Substitutions in a minibinder against a HIT domain-containing protein

Target, a HIT domain-containing protein: MDNSKKIYETENFIVEAHGKPFITRTEGGHIRIRIKDLSITDRTKIEPKVAIELARLTMIVGKAFEIAMNNRGIEVVKINYQDMGNWAYKKNELPYLHIHVFGRAKNSLKQPFPESVYLPDRKTGFYDNFESLNDEDITEIQKQIGIVEREDKYNVENWHL

Starting minibinder: SSFSSPEDQEELLRMLREVIERMGSGVSEDEARSAVAGALAEADDDDDDPTIVRRIGRFLYESSGIDEEAFNRAAAEVMDEIDQ

The predicted pose of the binder on its target:
Amino acid sequence: MDNSKKIYETENFIVEAHGKPFITRTEGGHIRIRIKDLSITDRTKIEPKVAIELARLTMIVGKAFEIAMNNRGIEVVKINYQDMGNWAYKKNELPYLHIHVFGRAKNSLKQPFPESVYLPDRKTGFYDNFESLNDEDITEIQKQIGIVEREDKYNVENWHL
Amino acid sequence: SSFSSPEDQEELLRMLREVIERMGSGVSEDEARSAVAGALAEADDDDDDPTIVRRIGRFLYESSGIDEEAFNRAAAEVMDEIDQ
């Protein structure tokens, strides 16, 4: 099994700390939100209610992630959200739906901000020493998710969920 | 690869047997083992667990005609239960 660690869960999605991150924790970190139903290849295939669930989840996770990493001493100034799945095509396969949630730290050296995040092929070795979010990061992210999801804006009844 | 150890491969086979049982499919043990071996032979650092599971479904479709979409849904349910 891969080294991804579960952070949070909704009816149709799992939020996890990416086990082989594209952004090292000290430069902002990498969360993945993935759909549970592996038959779903991209966001155009989800039902409207699932799309609303995803929208709410990305907003909560993004806000929580930025706050949590700043509380942990990593100055994340922007969250990037990217549906990709491009690399499945290297093997003539279709992806399953997942969203990369990247923290962008102000003083990043390997992936400078405000440039687009630099994502070369893994074969280059660029990611070899990248660190996943650690247990203390995950604990703080979970705490902030709990706080953010209780804001009136995110009351599930207002989202018809 | 996420499934490089013998222990990880055995866990993958246990998950797959559960999926096959739930589907009520006629996939044999030999077919299941061949699909796992084929999926892992293609695995590299870009592959996560969901991707490898989907690849197994593709191999079973090619070898046994299993309904690939039904496989992916059943596998998702089993994986969710394991994560509980």

The structures and binding outcomes described here were all computed predictions, and none was measured.

1. The first design made the substitution S2G, and its predicted effect was neutral against the starting sequence, which remained the incumbent, or best design so far. Ser2, in the binder's N-terminal loop, had rested against target Met1 and Asp2 and hydrogen-bonded to both. Glycine kept only the main-chain bond to Met1, which suggested that the serine side chain contributed little.

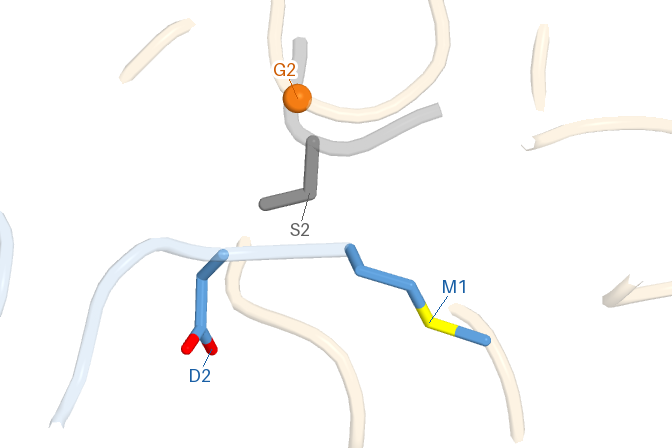
S2G beside target Met1 and Asp2, with the old side chain in gray, the new residue in orange and the target's residues in blue. Dashes in these pictures mark polar contacts in a single prediction; a bond that most other predictions lack is treated as absent in the text.

2. P50V, near the start of binder helix 3, had a negative predicted effect. Proline had lain against target Leu38 and Tyr96. Valine preserved that packing and also reached target Arg34, while binder Arg54 gained contacts with Leu38 and the Pro95 backbone. These additions did not explain the decline; the rigid proline ring may have helped to shape the start of the helix.

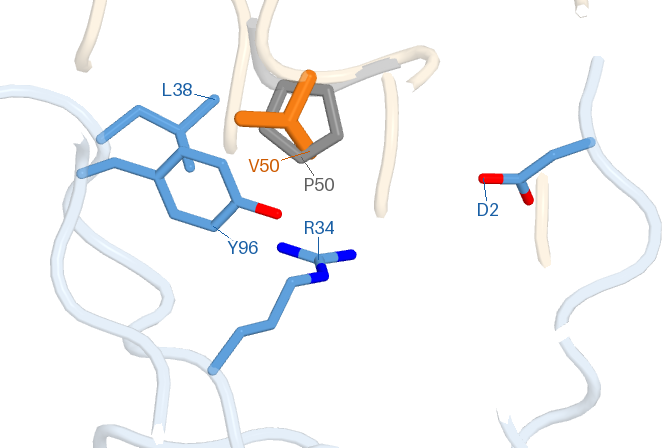
P50V with target Asp2, Arg34, Leu38 and Tyr96.

3. For E69T, in binder helix 4, the predicted effect was neutral, and the incumbent stood. Glutamate and threonine each only grazed target Ser39, so the change in length and charge apparently had little to disturb.

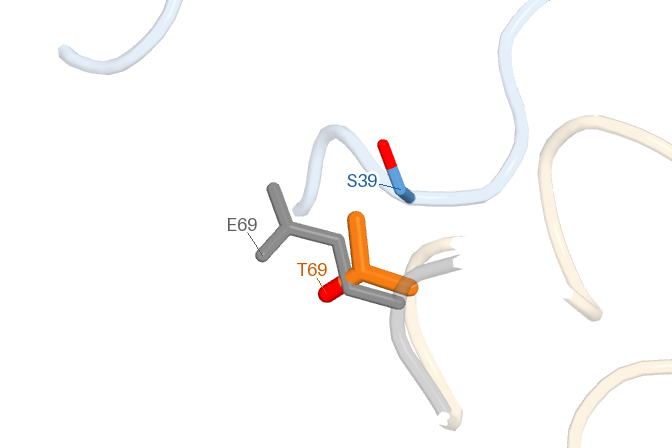
E69T near target Ser39.

4. The substitution N72D, a turn further along helix 4, had a strongly negative predicted effect. Asn72 had sat against target Leu38 and Ser39, whereas the aspartate design could not be placed reliably on the target. The two side chains are almost the same shape, so the likely cause was the cost of putting a negative charge against a partly nonpolar surface, or the loss of the amide's hydrogen-bond donor.

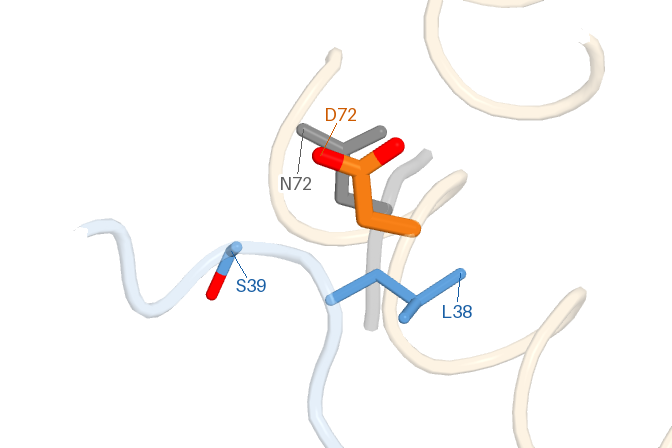
N72D with target Leu38 and Ser39.

5. With P50T, the predicted effect was strongly negative. In place of proline's fit against target Leu38 and Tyr96, no dependable binding arrangement emerged. Threonine resembles valine but carries a hydroxyl instead of one methyl group. Its poorer showing suggested that polarity on this hydrophobic patch added to the cost of losing the ring.

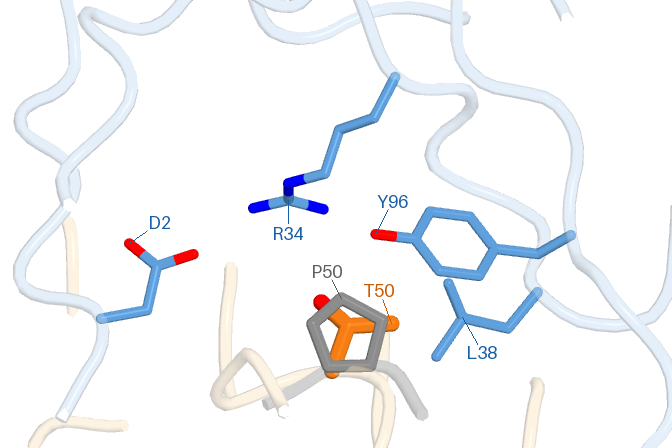
P50T among target Asp2, Arg34, Leu38 and Tyr96.

6. D49L, at the head of binder helix 3, was neutral in its predicted effect and was not kept. Leucine still lay against target Met1 and Asp2, and it removed a like-charge pairing with Asp2, but it gave up the side-chain hydrogen bond to that residue's backbone. Elsewhere, binder Leu12 met target Met1 and the backbone of binder Asp45 bonded to target Lys20, while binder Ser2 lost contacts. The gains and losses appeared to cancel.

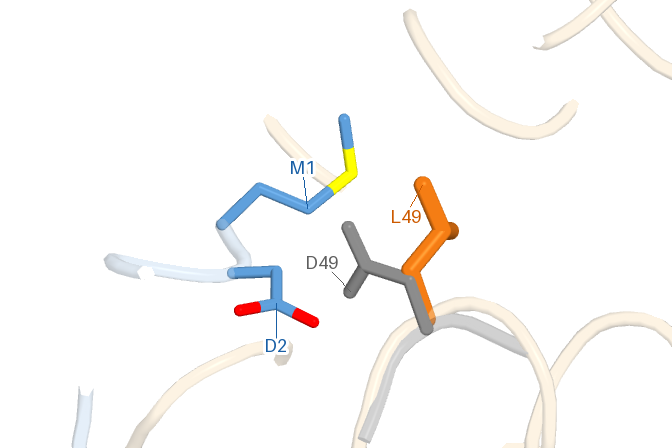
D49L beside target Met1 and Asp2.

7. The design carrying A76R in helix 4 showed a negative predicted effect. Alanine had touched target Leu38. Arginine instead stretched along target Lys36 and Asp37 and hydrogen-bonded to Asn12 and the Glu11 backbone. Binder Arg54 also gained contacts, although binder Ser2 lost its main-chain bond to target Met1. The new bonds brought no net benefit, perhaps because a long, charged side chain was hard to accommodate where the helix approached the target.

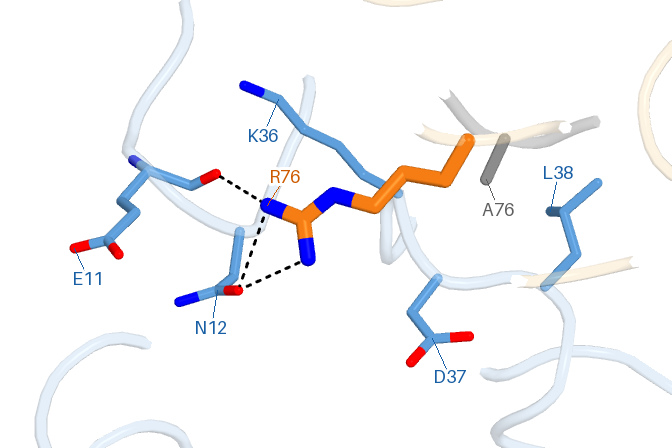
A76R with target Glu11, Asn12, Lys36, Asp37 and Leu38.

8. R54Y, in binder helix 3, produced a strongly negative predicted effect. Arg54 had hydrogen-bonded to the backbones of target Leu38 and Leu94 while leaning on Tyr96; with tyrosine, the position of the binder became uncertain. A guanidinium group can donate hydrogen bonds in several directions, and a stiff phenol probably could not bridge the same stretches of target backbone.

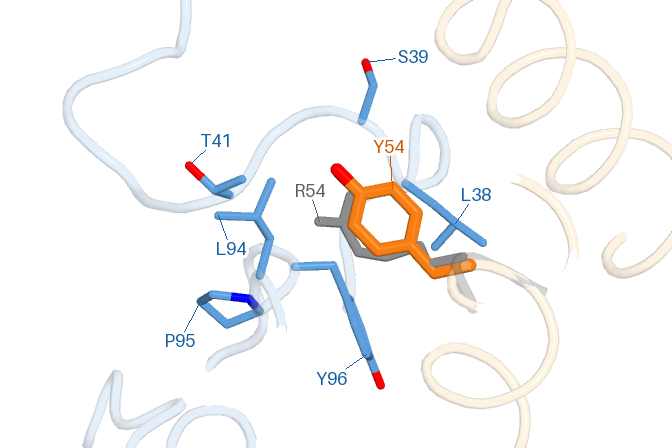
R54Y with target Leu38, Ser39, Thr41, Leu94, Pro95 and Tyr96.

9. At the neighboring binder position, R55Y had a strongly negative predicted effect. Arg55 had formed a salt bridge with target Glu93, despite lying near the positive charge of target Lys91. The tyrosine design gave no trustworthy complex, which implied that the pairing with Glu93 was worth more than any relief from repulsion.

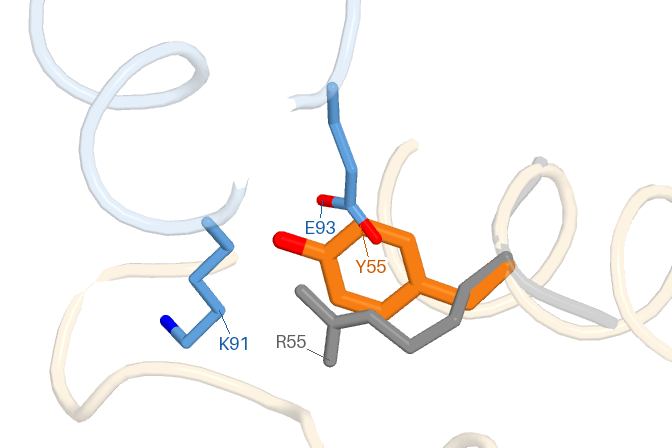
R55Y laid onto the earlier design's pose, beside target Lys91 and Glu93.

10. The predicted effect of P50L was strongly negative. Leucine offered a hydrophobic side chain to target Leu38 and Tyr96, yet the design found no convincing placement. Together with valine and threonine, it indicated that hydrophobicity alone was insufficient here, and that proline's compact shape or backbone constraint probably mattered.

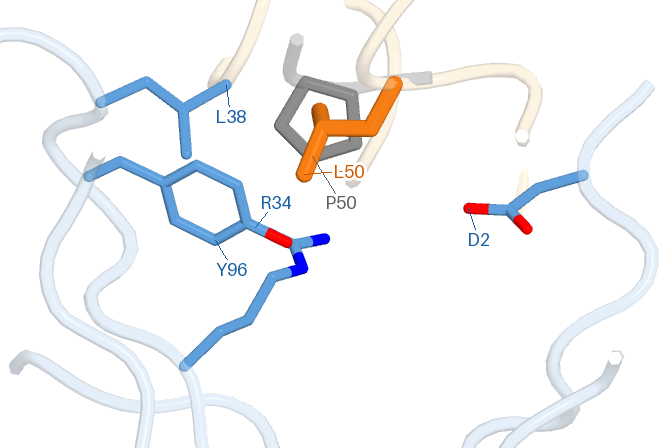
P50L near target Asp2, Arg34, Leu38 and Tyr96.

11. D46L, in the binder's acidic loop between helices 2 and 3, had a negative predicted effect. Leucine kept the aspartate's packing against target Trp87 and Arg122 but could not form its salt bridges to Lys90 and Arg122. A new hydrogen bond from the backbone of binder Glu42 to target Lys91 did not make up the difference. This basic patch seemed to favor a complementary charge over added nonpolar surface.

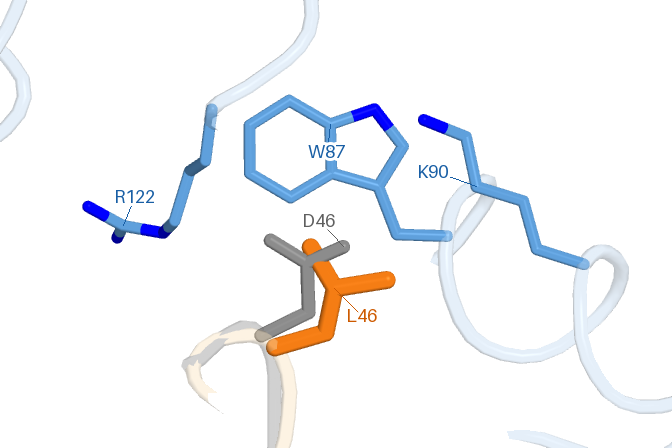
D46L with target Trp87, Lys90 and Arg122.

12. For M79F, in binder helix 4, the predicted effect was neutral, leaving the starting sequence as the incumbent. Methionine had only brushed target Leu38, and phenylalanine made no lasting contact with the target. Binder Ser2 also lost its main-chain bond to target Met1, with no evident penalty.

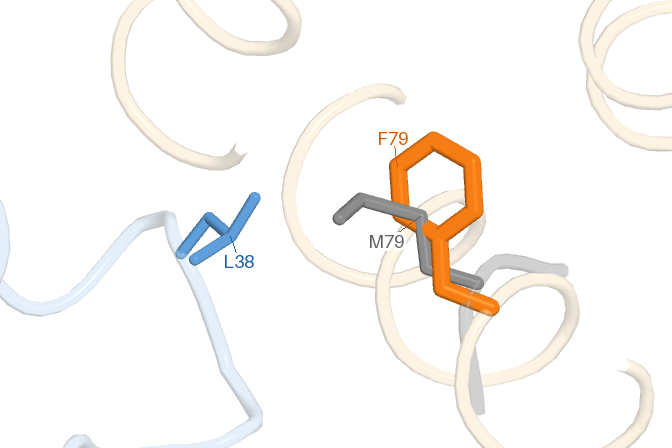
M79F near target Leu38.

13. The substitution A76G had a strongly positive predicted effect, and this design became the incumbent. Alanine's packing against target Leu38 gave way to glancing contact with Lys36 and Leu38. A turn along the helix, however, binder Asp80 now rested on target Ile14 and formed a salt bridge with Arg34. Glycine usually costs a helix some stability, but removing the methyl group may have let helix 4 settle more favorably on the target, a reading consistent with the setback from bulky arginine.

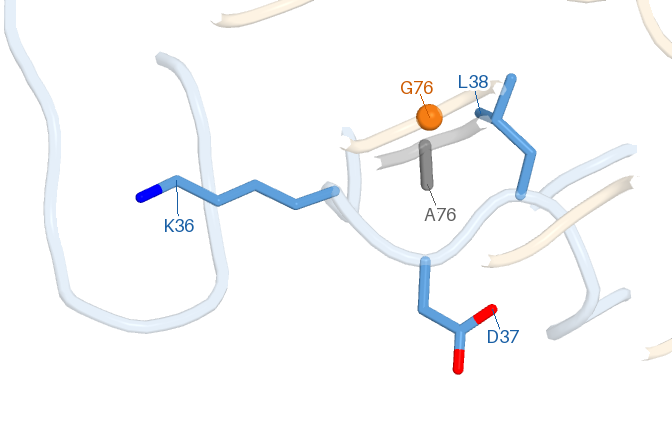
A76G with target Lys36, Asp37 and Leu38.

14. Added to the new incumbent, D80V had a positive predicted effect and was carried forward with A76G. Valine surrendered the salt bridge to target Arg34, stayed against Ile14 and gained contact with Lys36. A nonpolar side chain plausibly suited the isoleucine and the lysine's hydrocarbon stem better than a carboxylate did. The binder's acidic loop also changed its contacts, with Asp45 engaging target Arg122 and Asp46 nearing the like charge of target Asp121, so the effect may not have been purely local.

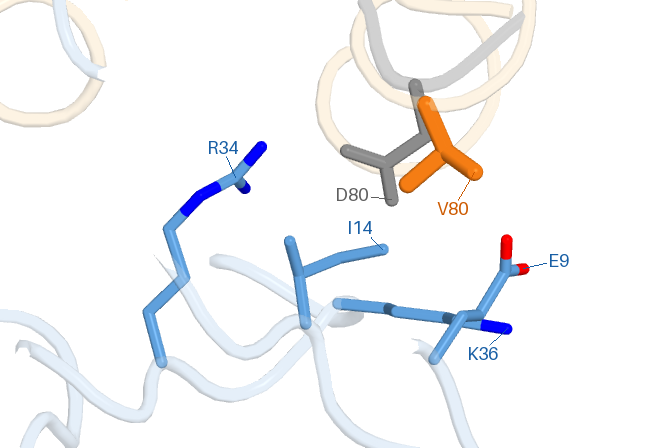
D80V among target Glu9, Ile14, Arg34 and Lys36.

15. M15L, in binder helix 1, was neutral in its predicted effect and was not adopted. Neither side chain made persistent contact with the target. Binder Asp45 lost its packing against target Arg122 and binder Asp46 moved away from target Asp121, with no apparent net consequence.

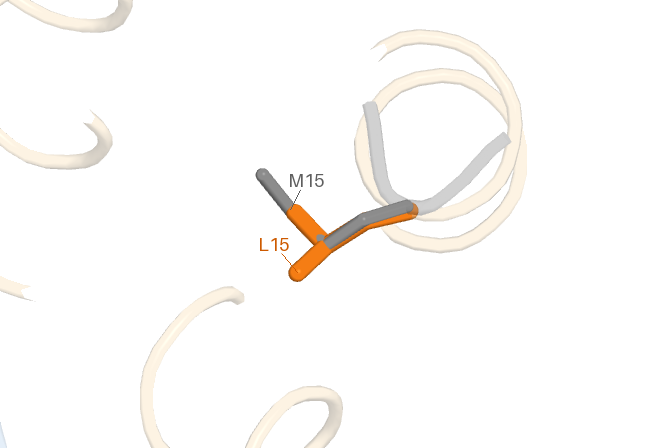
M15L, with no target residue close enough to be drawn.

16. When S2G was made on the incumbent carrying Gly76 and Val80, the predicted effect was neutral, and serine stayed. In this background binder Ser2 no longer held any stable contact with the target, and glycine made none. The packing of binder Asp45 against target Arg122 again disappeared without noticeable cost.

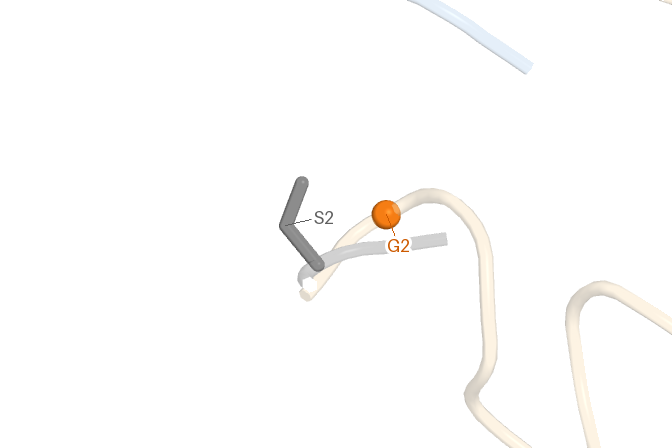
S2G with the old binder laid onto the new pose and no target residue near enough to be drawn.

17. V80A had a neutral predicted effect, so the incumbent kept valine. Alanine still touched target Lys36 but no longer reached Ile14. Binder Asn72 gained a main-chain hydrogen bond with target Leu38, and binder Asp45 ceased to lie against target Arg122. Since both nonpolar residues served, the earlier gain at position 80 may have owed more to removing the carboxylate than to valine's particular shape.

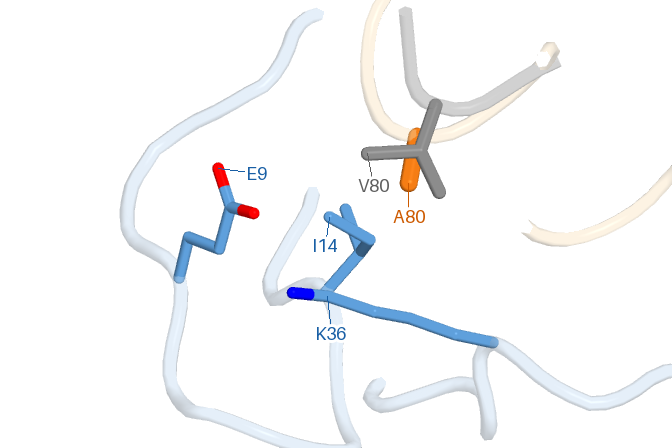
V80A with target Glu9, Ile14 and Lys36.

18. For D48A, in the binder's acidic loop, the predicted effect was negative. Asp48 had formed a salt bridge with target Arg32 and had both hydrogen-bonded to and rested against Tyr96. Alanine only skimmed these residues. Nearby, binder Asp45 lost its hold on target Arg122, which paired with binder Asp46 instead. The lost interactions apparently outweighed the removal of a like charge beside target Asp2.

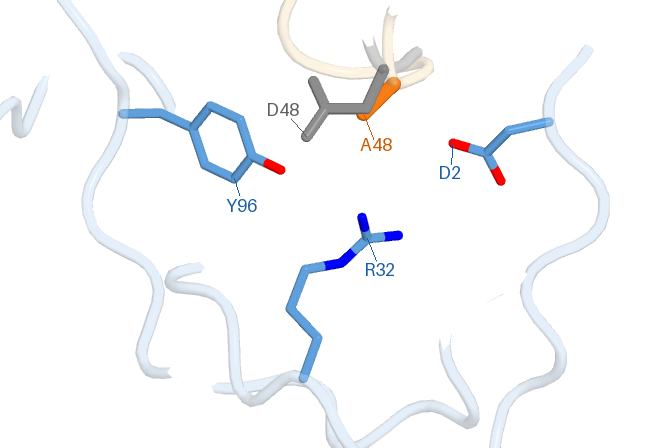
D48A beside target Asp2, Arg32 and Tyr96.

The best design overall combined A76G and D80V. Their joint predicted effect relative to the start was strongly positive, and the interface was modelled with confidence.

Final minibinder: SSFSSPEDQEELLRMLREVIERMGSGVSEDEARSAVAGALAEADDDDDDPTIVRRIGRFLYESSGIDEEAFNRAAGEVMVEIDQ

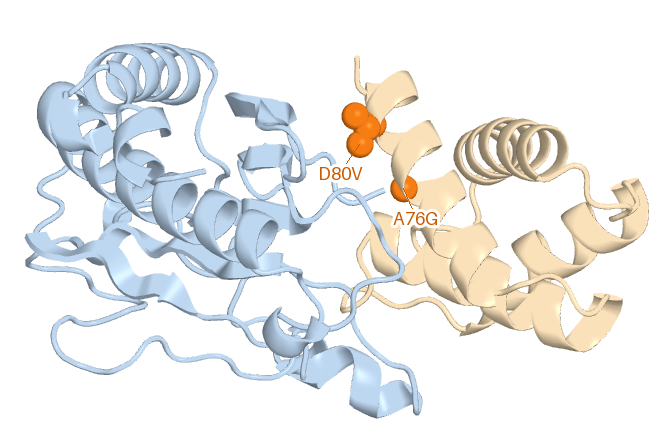
The whole final complex, with the target in pale blue, the binder in pale orange and the side chains that differ from the start (A76G and D80V) as orange spheres.

Against this target, the predictions favored a binder whose helix 3 fitted closely around target Leu38 and Tyr96. Binder position 50 called for proline, position 54 for an arginine able to bridge the target backbone at Leu38 and Leu94, and position 55 for an arginine facing target Glu93. In the preceding loop they favored negative charge, with binder Asp46 opposite target Lys90 and binder Asp48 opposite target Arg32 and Tyr96. Along helix 4 they favored uncharged, modestly sized residues: asparagine at 72 against target Leu38 and Ser39, glycine at 76, and valine or alanine at 80 beside target Lys36.

The predictions weighed against valine, threonine or leucine at binder position 50, tyrosine at 54 or 55, nonpolar replacements for Asp46 or Asp48, a negative charge at 72 and a bulky arginine at 76. Positions 2, 15, 49, 69 and 79 tolerated the substitutions tried. Additional contacts were not in themselves a guide to better predicted binding, and the largest gain came from removing a side chain where helix 4 met the target.